# Designing a minibinder against an MmcQ/YjbR family protein

The surface this binder covers runs across helices, strands and loops, mixing greasy side chains with charged ones. It belongs to an MmcQ/YjbR family DNA-binding protein from the Terrabacteria group, and the sequence shown may be one domain of that protein. The binder has 70 residues and three helices. None of these designs has been made or tested; structures and binding effects alike are computed.

Target: MAVTLEDVRAVALAFPETVEAPSGYGFGPTWRTRNGMFAWQRTPTEADLTQLSEQGRSWPDGDAIAVRTDGLDEKAALLETFPGVFFTIPHFEGWSSVLVRLDAIDATHLGEVLTDSWLLKAPKRVAAAWLAAHPER

Starting binder: SSWFKYRERRANRSKAERIKDKLEEIDELLTAMVELFKYVKKNGGGGKMTKEDREILRSLLEQLADVLSQ

Folding the sequences together gives this model.
Amino acid sequence: MAVTLEDVRAVALAFPETVEAPSGYGFGPTWRTRNGMFAWQRTPTEADLTQLSEQGRSWPDGDAIAVRTDGLDEKAALLETFPGVFFTIPHFEGWSSVLVRLDAIDATHLGEVLTDSWLLKAPKRVAAAWLAAHPER
Amino acid sequence: SSWFKYRERRANRSKAERIKDKLEEIDELLTAMVELFKYVKKNGGGGKMTKEDREILRSLLEQLADVLSQ
């Protein structure tokens, strides 16, 4: 089942020490820890649309968020494995962050992606406590 | 399990990796500020910032200050 920005908000705000903040015109909510944002709604700038158009591409319909990955190899793997879910834009070239189509990702995958991104920005002690409380089988 | 250790690794990233993330965040915040000013110039009463525009700018600046304070 596809997810909404409200689903993102619910998952993000369940992480400890996480708050929501606005990011400005055309950019909706940002979710952040004291170490910075780990998820944020992204809409295209005019420059984004122009650059995509030059590549024969357009910004996907529906809402999109950006999330962090643990490096360019992880970003590339997500784009290759799930090309209908994740996308990138010329503005993000060289950055580890990747865009997520909310109309295409399901709730389980969203939870995994948001958790992985939050761990990159969570304070060390908070992340350690969270991991201790959520062991993998 | 390898999944737990994978996630533990993410929680213990190097300072250099964290600095790179901060640079990306700064870039996104600056982009949002530029878009706000373009909006004010094109659409907001002949270049006047409304109260709402100033509140958004304040929020963006506060977020930038947080990034810089680590």

Each trial makes two mutations in the working design, the best binder so far, and is compared with it. Mutated positions always belong to the binder.

## Trial 1: F to G at position 4, S to T at position 59

Can this variant out-bind the starting design?

Prediction: No, it falls far short, and the model cannot place it reliably.

In helix 1, F4 rests against target L131. In helix 3, S59 touches target P22 and hydrogen-bonds to its backbone. Glycine removes the ring and favors helices poorly, while threonine keeps the hydroxyl but adds a branch. Either could be responsible.

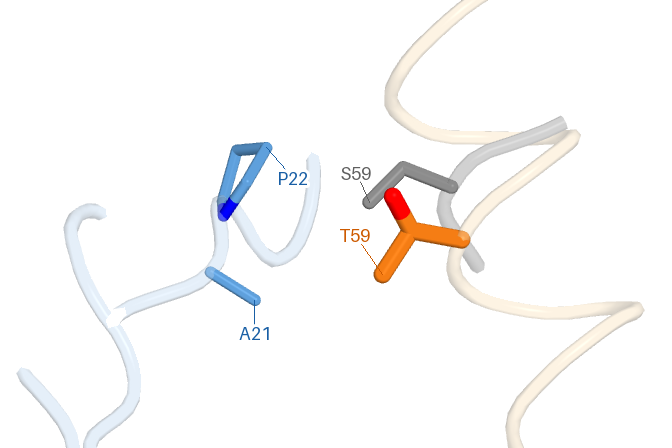
S to T at position 59, overlaid on the earlier pose near target A21 and P22, with the old side chain gray, the new one orange and target residues blue. Dashes in these pictures mark polar contacts in a single prediction; the discussion ignores those that don't recur across predictions.

## Trial 2: R to Q at position 10, D to N at position 27

Is predicted binding lower or higher after these mutations?

Prediction: Much lower, with no dependable binding arrangement.

Binder R10 forms a salt bridge with target E74, hydrogen-bonds to the backbone of D116 and lies against L120. In helix 2, D27 hydrogen-bonds to target H91 and touches W95. Both replacements are neutral amides, so polarity alone may not be enough at one or both sites.

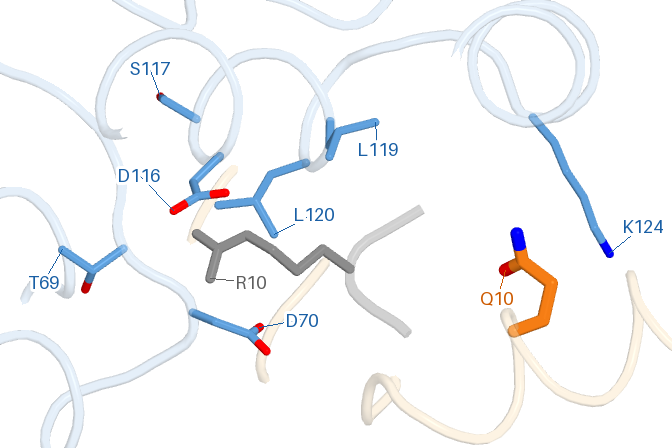
R to Q at position 10, overlaid on the earlier pose near target D116, L119 and L120.

## Trial 3: Y to D at position 39, V to D at position 67

Would you expect this variant to bind more tightly or more loosely?

Prediction: Far more loosely, and its position on the target is uncertain.

Binder Y39 lies against target Y25, while V67 only grazes target R32. Aspartate cannot replace an aromatic surface, and two new charges in place of largely hydrophobic side chains may also unsettle the binder's helices.

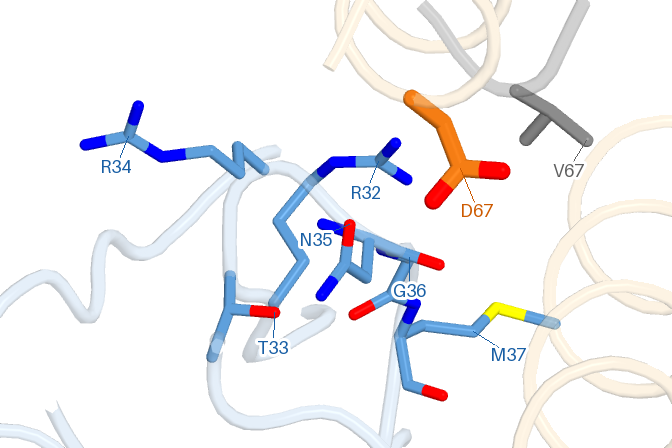
V to D at position 67, overlaid on the earlier pose near target R32, R34 and N35.

## Trial 4: D to G at position 21, E to R at position 24

Is this pair a good idea or a bad idea for predicted binding?

Prediction: A bad idea; binding drops sharply and no clear complex emerges.

Both helix 2 acids form salt bridges with target R68, and E24 also touches target W95 and hydrogen-bonds to S97. Glycine deletes one negative charge and arginine reverses the other, probably turning attraction to R68 into repulsion.

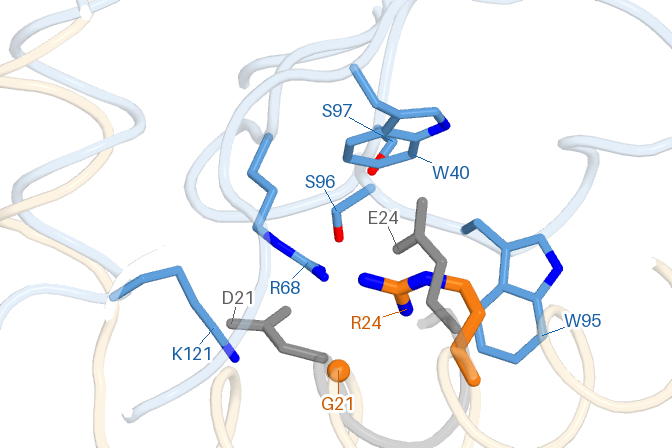
D to G at position 21 and E to R at position 24, overlaid on the earlier pose near target R68, W95 and S97.

## Trial 5: A to M at position 32, E to K at position 52

If the binder carries these mutations, does its predicted binding get stronger?

Prediction: Yes, it gets stronger.

In helix 2, A32 touches target F27. The longer, flexible M32 instead reaches target S23, M37 and W40, a largely nonpolar patch that suits methionine. Binder E52 only brushes target Y25, and K52 makes no lasting contact. This points toward methionine, although the trial cannot separate the two effects. Both mutations enter the working design.

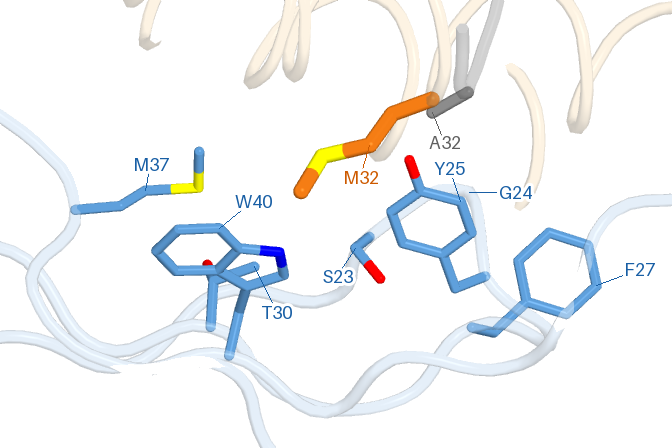
A to M at position 32, with target S23, F27, M37 and W40.

## Trial 6: Y to I at position 6, I to F at position 56

With this pair, is modelled binding tightened or loosened?

Prediction: Seemingly neither.

In the current working design, Y6 has no persistent partner, whereas I6 touches target E74. Binder I56 skims target S23 and G24; the larger F56 settles against both and P22. Elsewhere, binder W3 gains target F82, F86 and H109, but M32 loses S23, M37 and W40. Gains and losses may cancel, and neither mutation is kept.

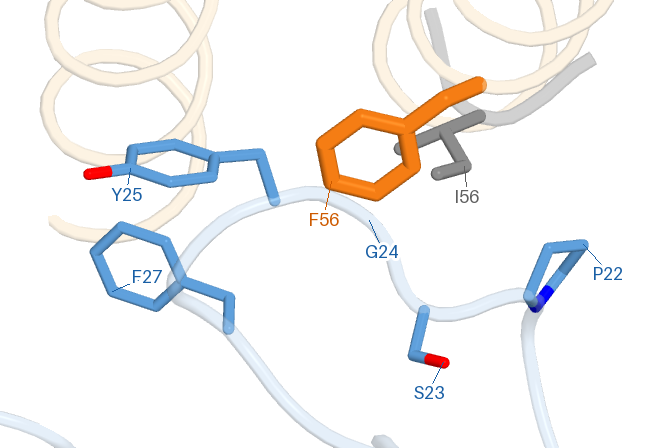
I to F at position 56, with target P22, S23 and G24.

## Trial 7: L to I at position 29, Q to M at position 70

Can this variant be expected to beat the working design?

Prediction: No, it trails badly and cannot be positioned with confidence.

Binder L29 lightly touches target M37, and the terminal Q70 grazes target R34 and N35. Such faint contacts do not explain so large a loss. Isoleucine's branch near the backbone might disturb helix 2.

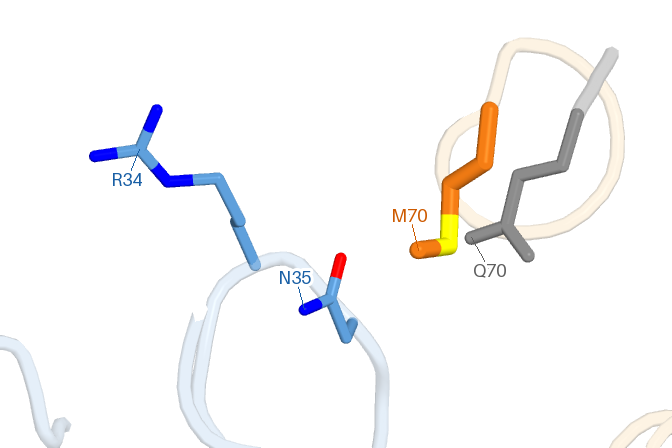
Q to M at position 70, overlaid on the earlier pose near target R34 and N35.

## Trial 8: D to E at position 27, M to P at position 32

Does computed binding go down or up after these mutations?

Prediction: Far down, with no trustworthy placement.

Glutamate keeps the charge of D27 but lengthens the side chain that hydrogen-bonds to target H91. Proline gives up methionine's reach to target M37 and W40. It also lacks the backbone hydrogen a helix needs, making it the likelier culprit.

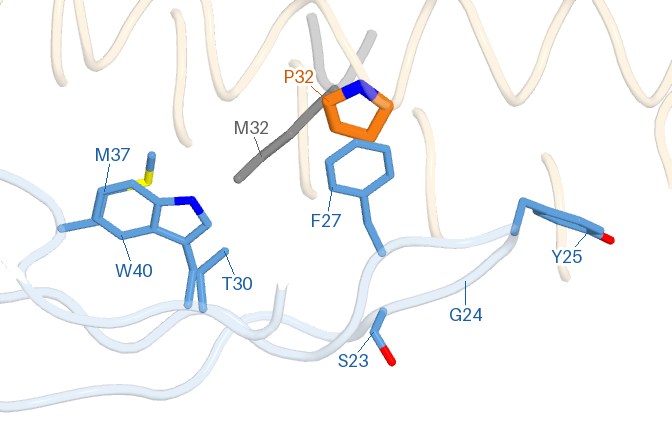
M to P at position 32, with target S23, M37 and W40.

## Trial 9: M to N at position 32, D to L at position 53

Would you say the model has this variant binding more tightly or more loosely?

Prediction: Much more loosely, without a well-defined complex.

Binder D53 has no regular target partner in the working design. Asparagine is shorter and more polar than M32, and probably a poor match for target M37 and W40, though L53 could also affect the fold.

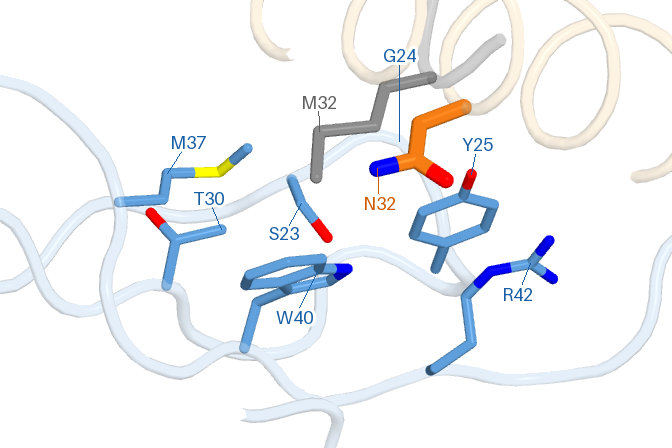
M to N at position 32, overlaid on the earlier pose near target S23, M37 and W40.

## Trial 10: S to T at position 1, K to F at position 20

Are these mutations a good or a bad idea for modelled binding?

Prediction: Neither, really. Binding holds steady.

Binder S1 brushes target E136, a contact T1 does not maintain. Binder K20 hydrogen-bonds to the backbone of target G94 and lies against W95. Phenylalanine loses the bond but stays against W95, where its ring may compensate. The working design is unchanged.

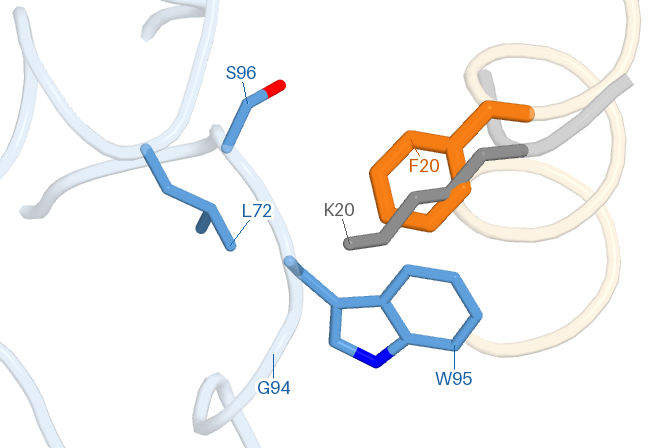
K to F at position 20, with target G94 and W95.

## Trial 11: E to Q at position 24, E to W at position 25

If the binder takes on this pair, is it predicted to hold the target more strongly?

Prediction: No, binding weakens greatly.

Binder Q24 still touches target W95 and hydrogen-bonds to the backbone of G94, but loses the bonds E24 makes to R68 and S97. Binder W25 stays against target G36 and M37, but gives up the salt bridges of E25 to R68 and K121 and its hydrogen bond to the M37 backbone. A new bridge from binder D21 to target K121 apparently cannot make up for the missing acids.

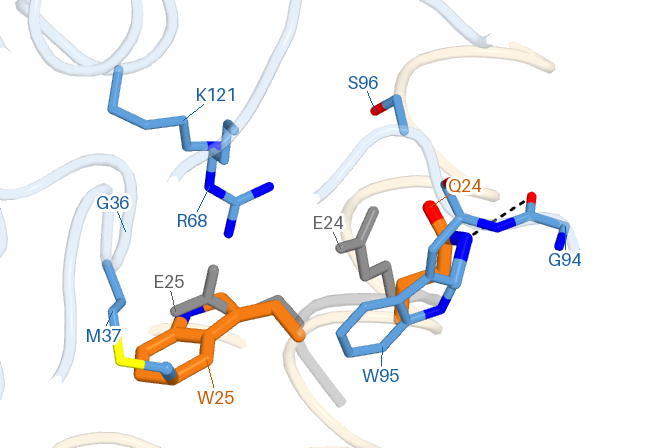
E to Q at position 24 and E to W at position 25, with target M37, R68, W95 and K121.

## Trial 12: E to R at position 24, L to A at position 36

Do these mutations tighten or loosen the predicted grip?

Prediction: They loosen it greatly, by the look of it, leaving the placement unresolved.

Arginine again replaces the acid paired with target R68, this time with binder D21 intact. Binder L36 makes no consistent target contact here, so charge reversal is the simpler explanation, although alanine might weaken the binder's own core.

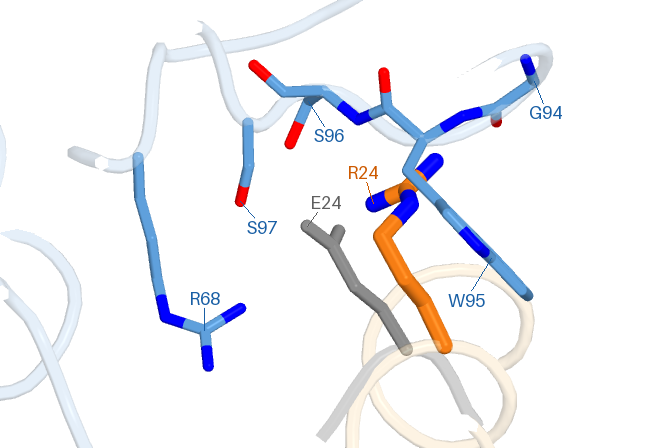
E to R at position 24, overlaid on the earlier pose near target R68, W95 and S97.

## Trial 13: S to G at position 2, Q to P at position 63

Can this variant outdo the working design in the model?

Prediction: No, it falls far behind and finds no convincing fit.

Binder S2 has no stable contact to lose, while Q63 lies against target R32. Proline removes that long polar side chain and probably kinks helix 3.

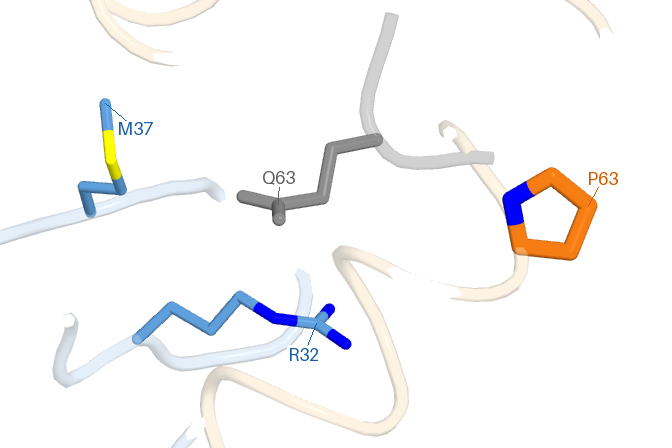
Q to P at position 63, overlaid on the earlier pose near target R32 and M37.

## Trial 14: Y to I at position 6, R to Y at position 7

Is expected binding lower or higher with this pair?

Prediction: Much higher.

In the working design, neither Y6 nor R7 engages the target consistently. Now I6 nestles against target D70, D116 and L120, while Y7 covers K124, A127, A128 and L131, a mostly nonpolar stretch suited to a ring. Binder W3 also gains target T115 and L119 and a hydrogen bond to D116.

Isoleucine at position 6 accompanies a tie in trial 6, so its value may depend on Y7 helping to seat helix 1. Both mutations are carried forward.

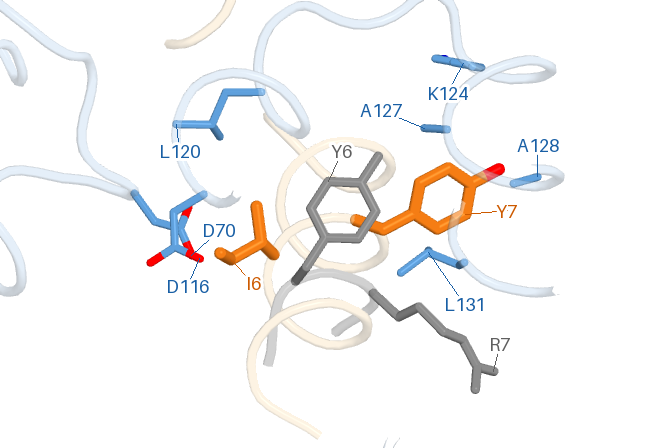
Y to I at position 6 and R to Y at position 7, with target D116, L120, A127 and L131.

## Trial 15: E to K at position 35, Q to Y at position 63

Would you expect tighter or looser binding from this variant?

Prediction: Far looser, with no reliable arrangement on the target.

Binder E35 touches target T45, and Q63 touches target R32. Lysine reverses a charge and tyrosine adds bulk, which may crowd R32. These modest contacts leave the size of the loss unexplained.

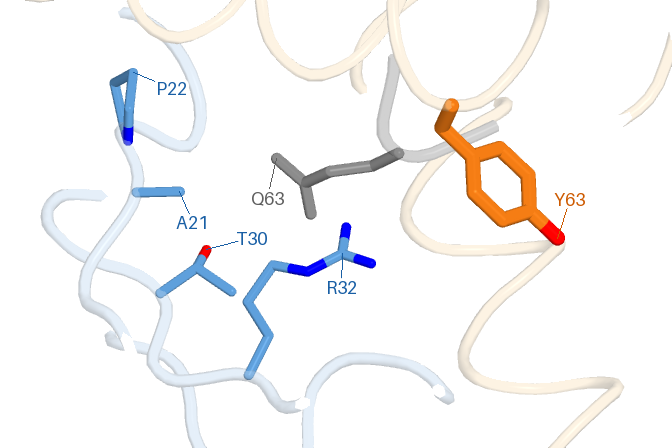
Q to Y at position 63, overlaid on the earlier pose near target P22, T30 and R32.

## Trial 16: I to Y at position 6, R to K at position 9

Is this pair good or bad for computed binding?

Prediction: Bad; binding drops.

Binder K9 preserves the salt bridge R9 makes with target D70. Binder Y6 leaves isoleucine's site for target L119, A127 and L131, hydrogen-bonding to the L119 backbone. Binder W3 loses target T115, D116 and L119 and moves to L131, while I56 gains target S23. The bulkier tyrosine seems to displace helix 1, though a contribution from lysine cannot be excluded.

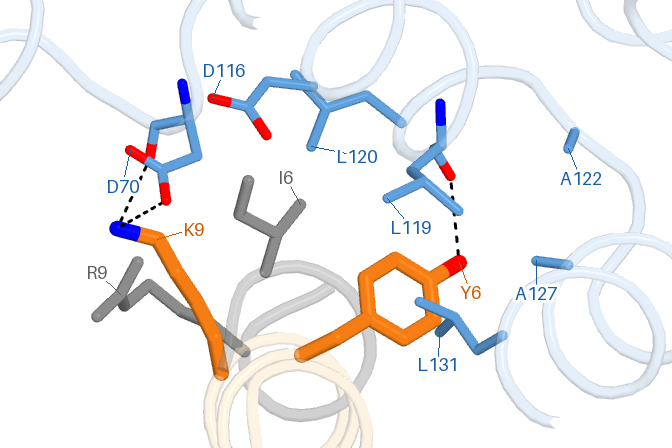
I to Y at position 6 and R to K at position 9, with target D70, L119, L120 and L131.

## Trial 17: L to N at position 23, E to L at position 24

If the binder carries these mutations, does modelled binding strengthen?

Prediction: No, it weakens sharply and the binder's position becomes uncertain.

Both original residues lie against target W95, and E24 also bonds to R68, S96 and S97. Asparagine offers the ring less nonpolar surface, while leucine can form neither the salt bridge nor side-chain hydrogen bonds. The chemistry appears mismatched at both sites.

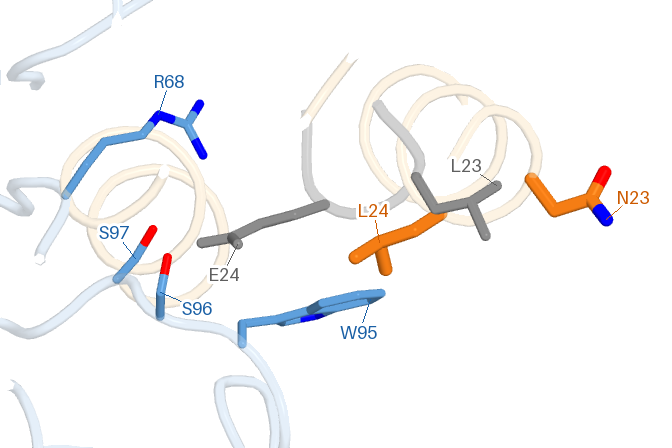
L to N at position 23 and E to L at position 24, overlaid on the earlier pose near target R68, W95 and S97.

## Trial 18: W to N at position 3, L to I at position 23

With this pair, is predicted binding tightened or loosened?

Prediction: Greatly loosened, by the look of it.

Binder W3 spans target T115, L119, W130 and E136 and hydrogen-bonds to D116. The small N3 keeps only L119 of these, adding a hydrogen bond to the backbone of target R137. Binder I23 loses leucine's contact with target W95. Both losses plausibly matter, and new contacts from binder E28, M32 and I56 to target F92, T30 and S23, respectively, do not offset them.

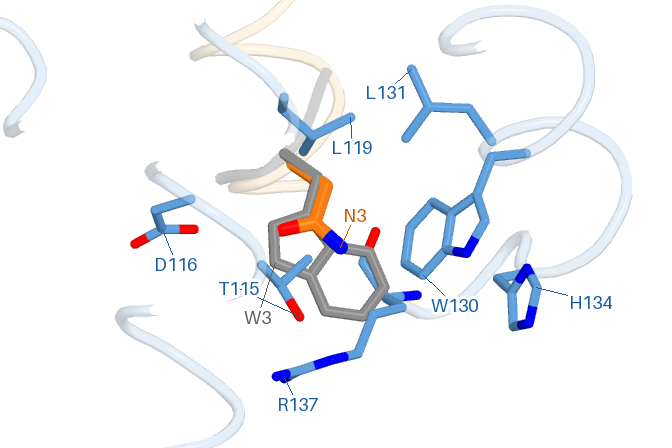
W to N at position 3, with target T115, D116, L119, W130 and R137.

## The final design

The best design comes from trial 14. It carries Y to I at position 6, R to Y at position 7, A to M at position 32 and E to K at position 52. It is predicted to bind far better than the start, with a confidently modelled interface.

Final binder: SSWFKIYERRANRSKAERIKDKLEEIDELLTMMVELFKYVKKNGGGGKMTKKDREILRSLLEQLADVLSQ

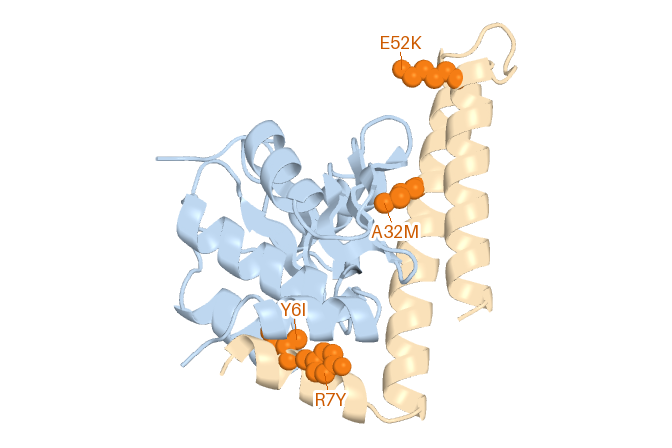
The whole final complex, with the target pale blue, the binder pale orange and side chains that differ from the start as orange spheres.

## What this target wants from a binder

Because every trial pairs two mutations, preferences at single positions are inferences. On helix 1, the predictions favor a large aromatic at position 3 against target L119 and W130, isoleucine at 6 against L120, and tyrosine at 7 over A127 and L131. Binder R9 pairs with target D70, and R10 hydrogen-bonds to the target backbone around L120.

On helix 2, they favor keeping the acids: E24 and E25 for target R68, D27 for H91, and the never-mutated E28 for W40 and R42. Leucine at 23 suits target W95, and a long nonpolar side chain at 32 suits M37 and W40. On helix 3, they favor keeping Q63 beside target R32. Positions 1 and 20 appear more tolerant.

The predictions argue against removing or reversing the negative charges facing target R68, putting small polar residues on the greasy patches, and placing proline within the helices. Even conservative swaps appear in variants predicted to bind far worse, so chemical similarity alone is a weak guide here.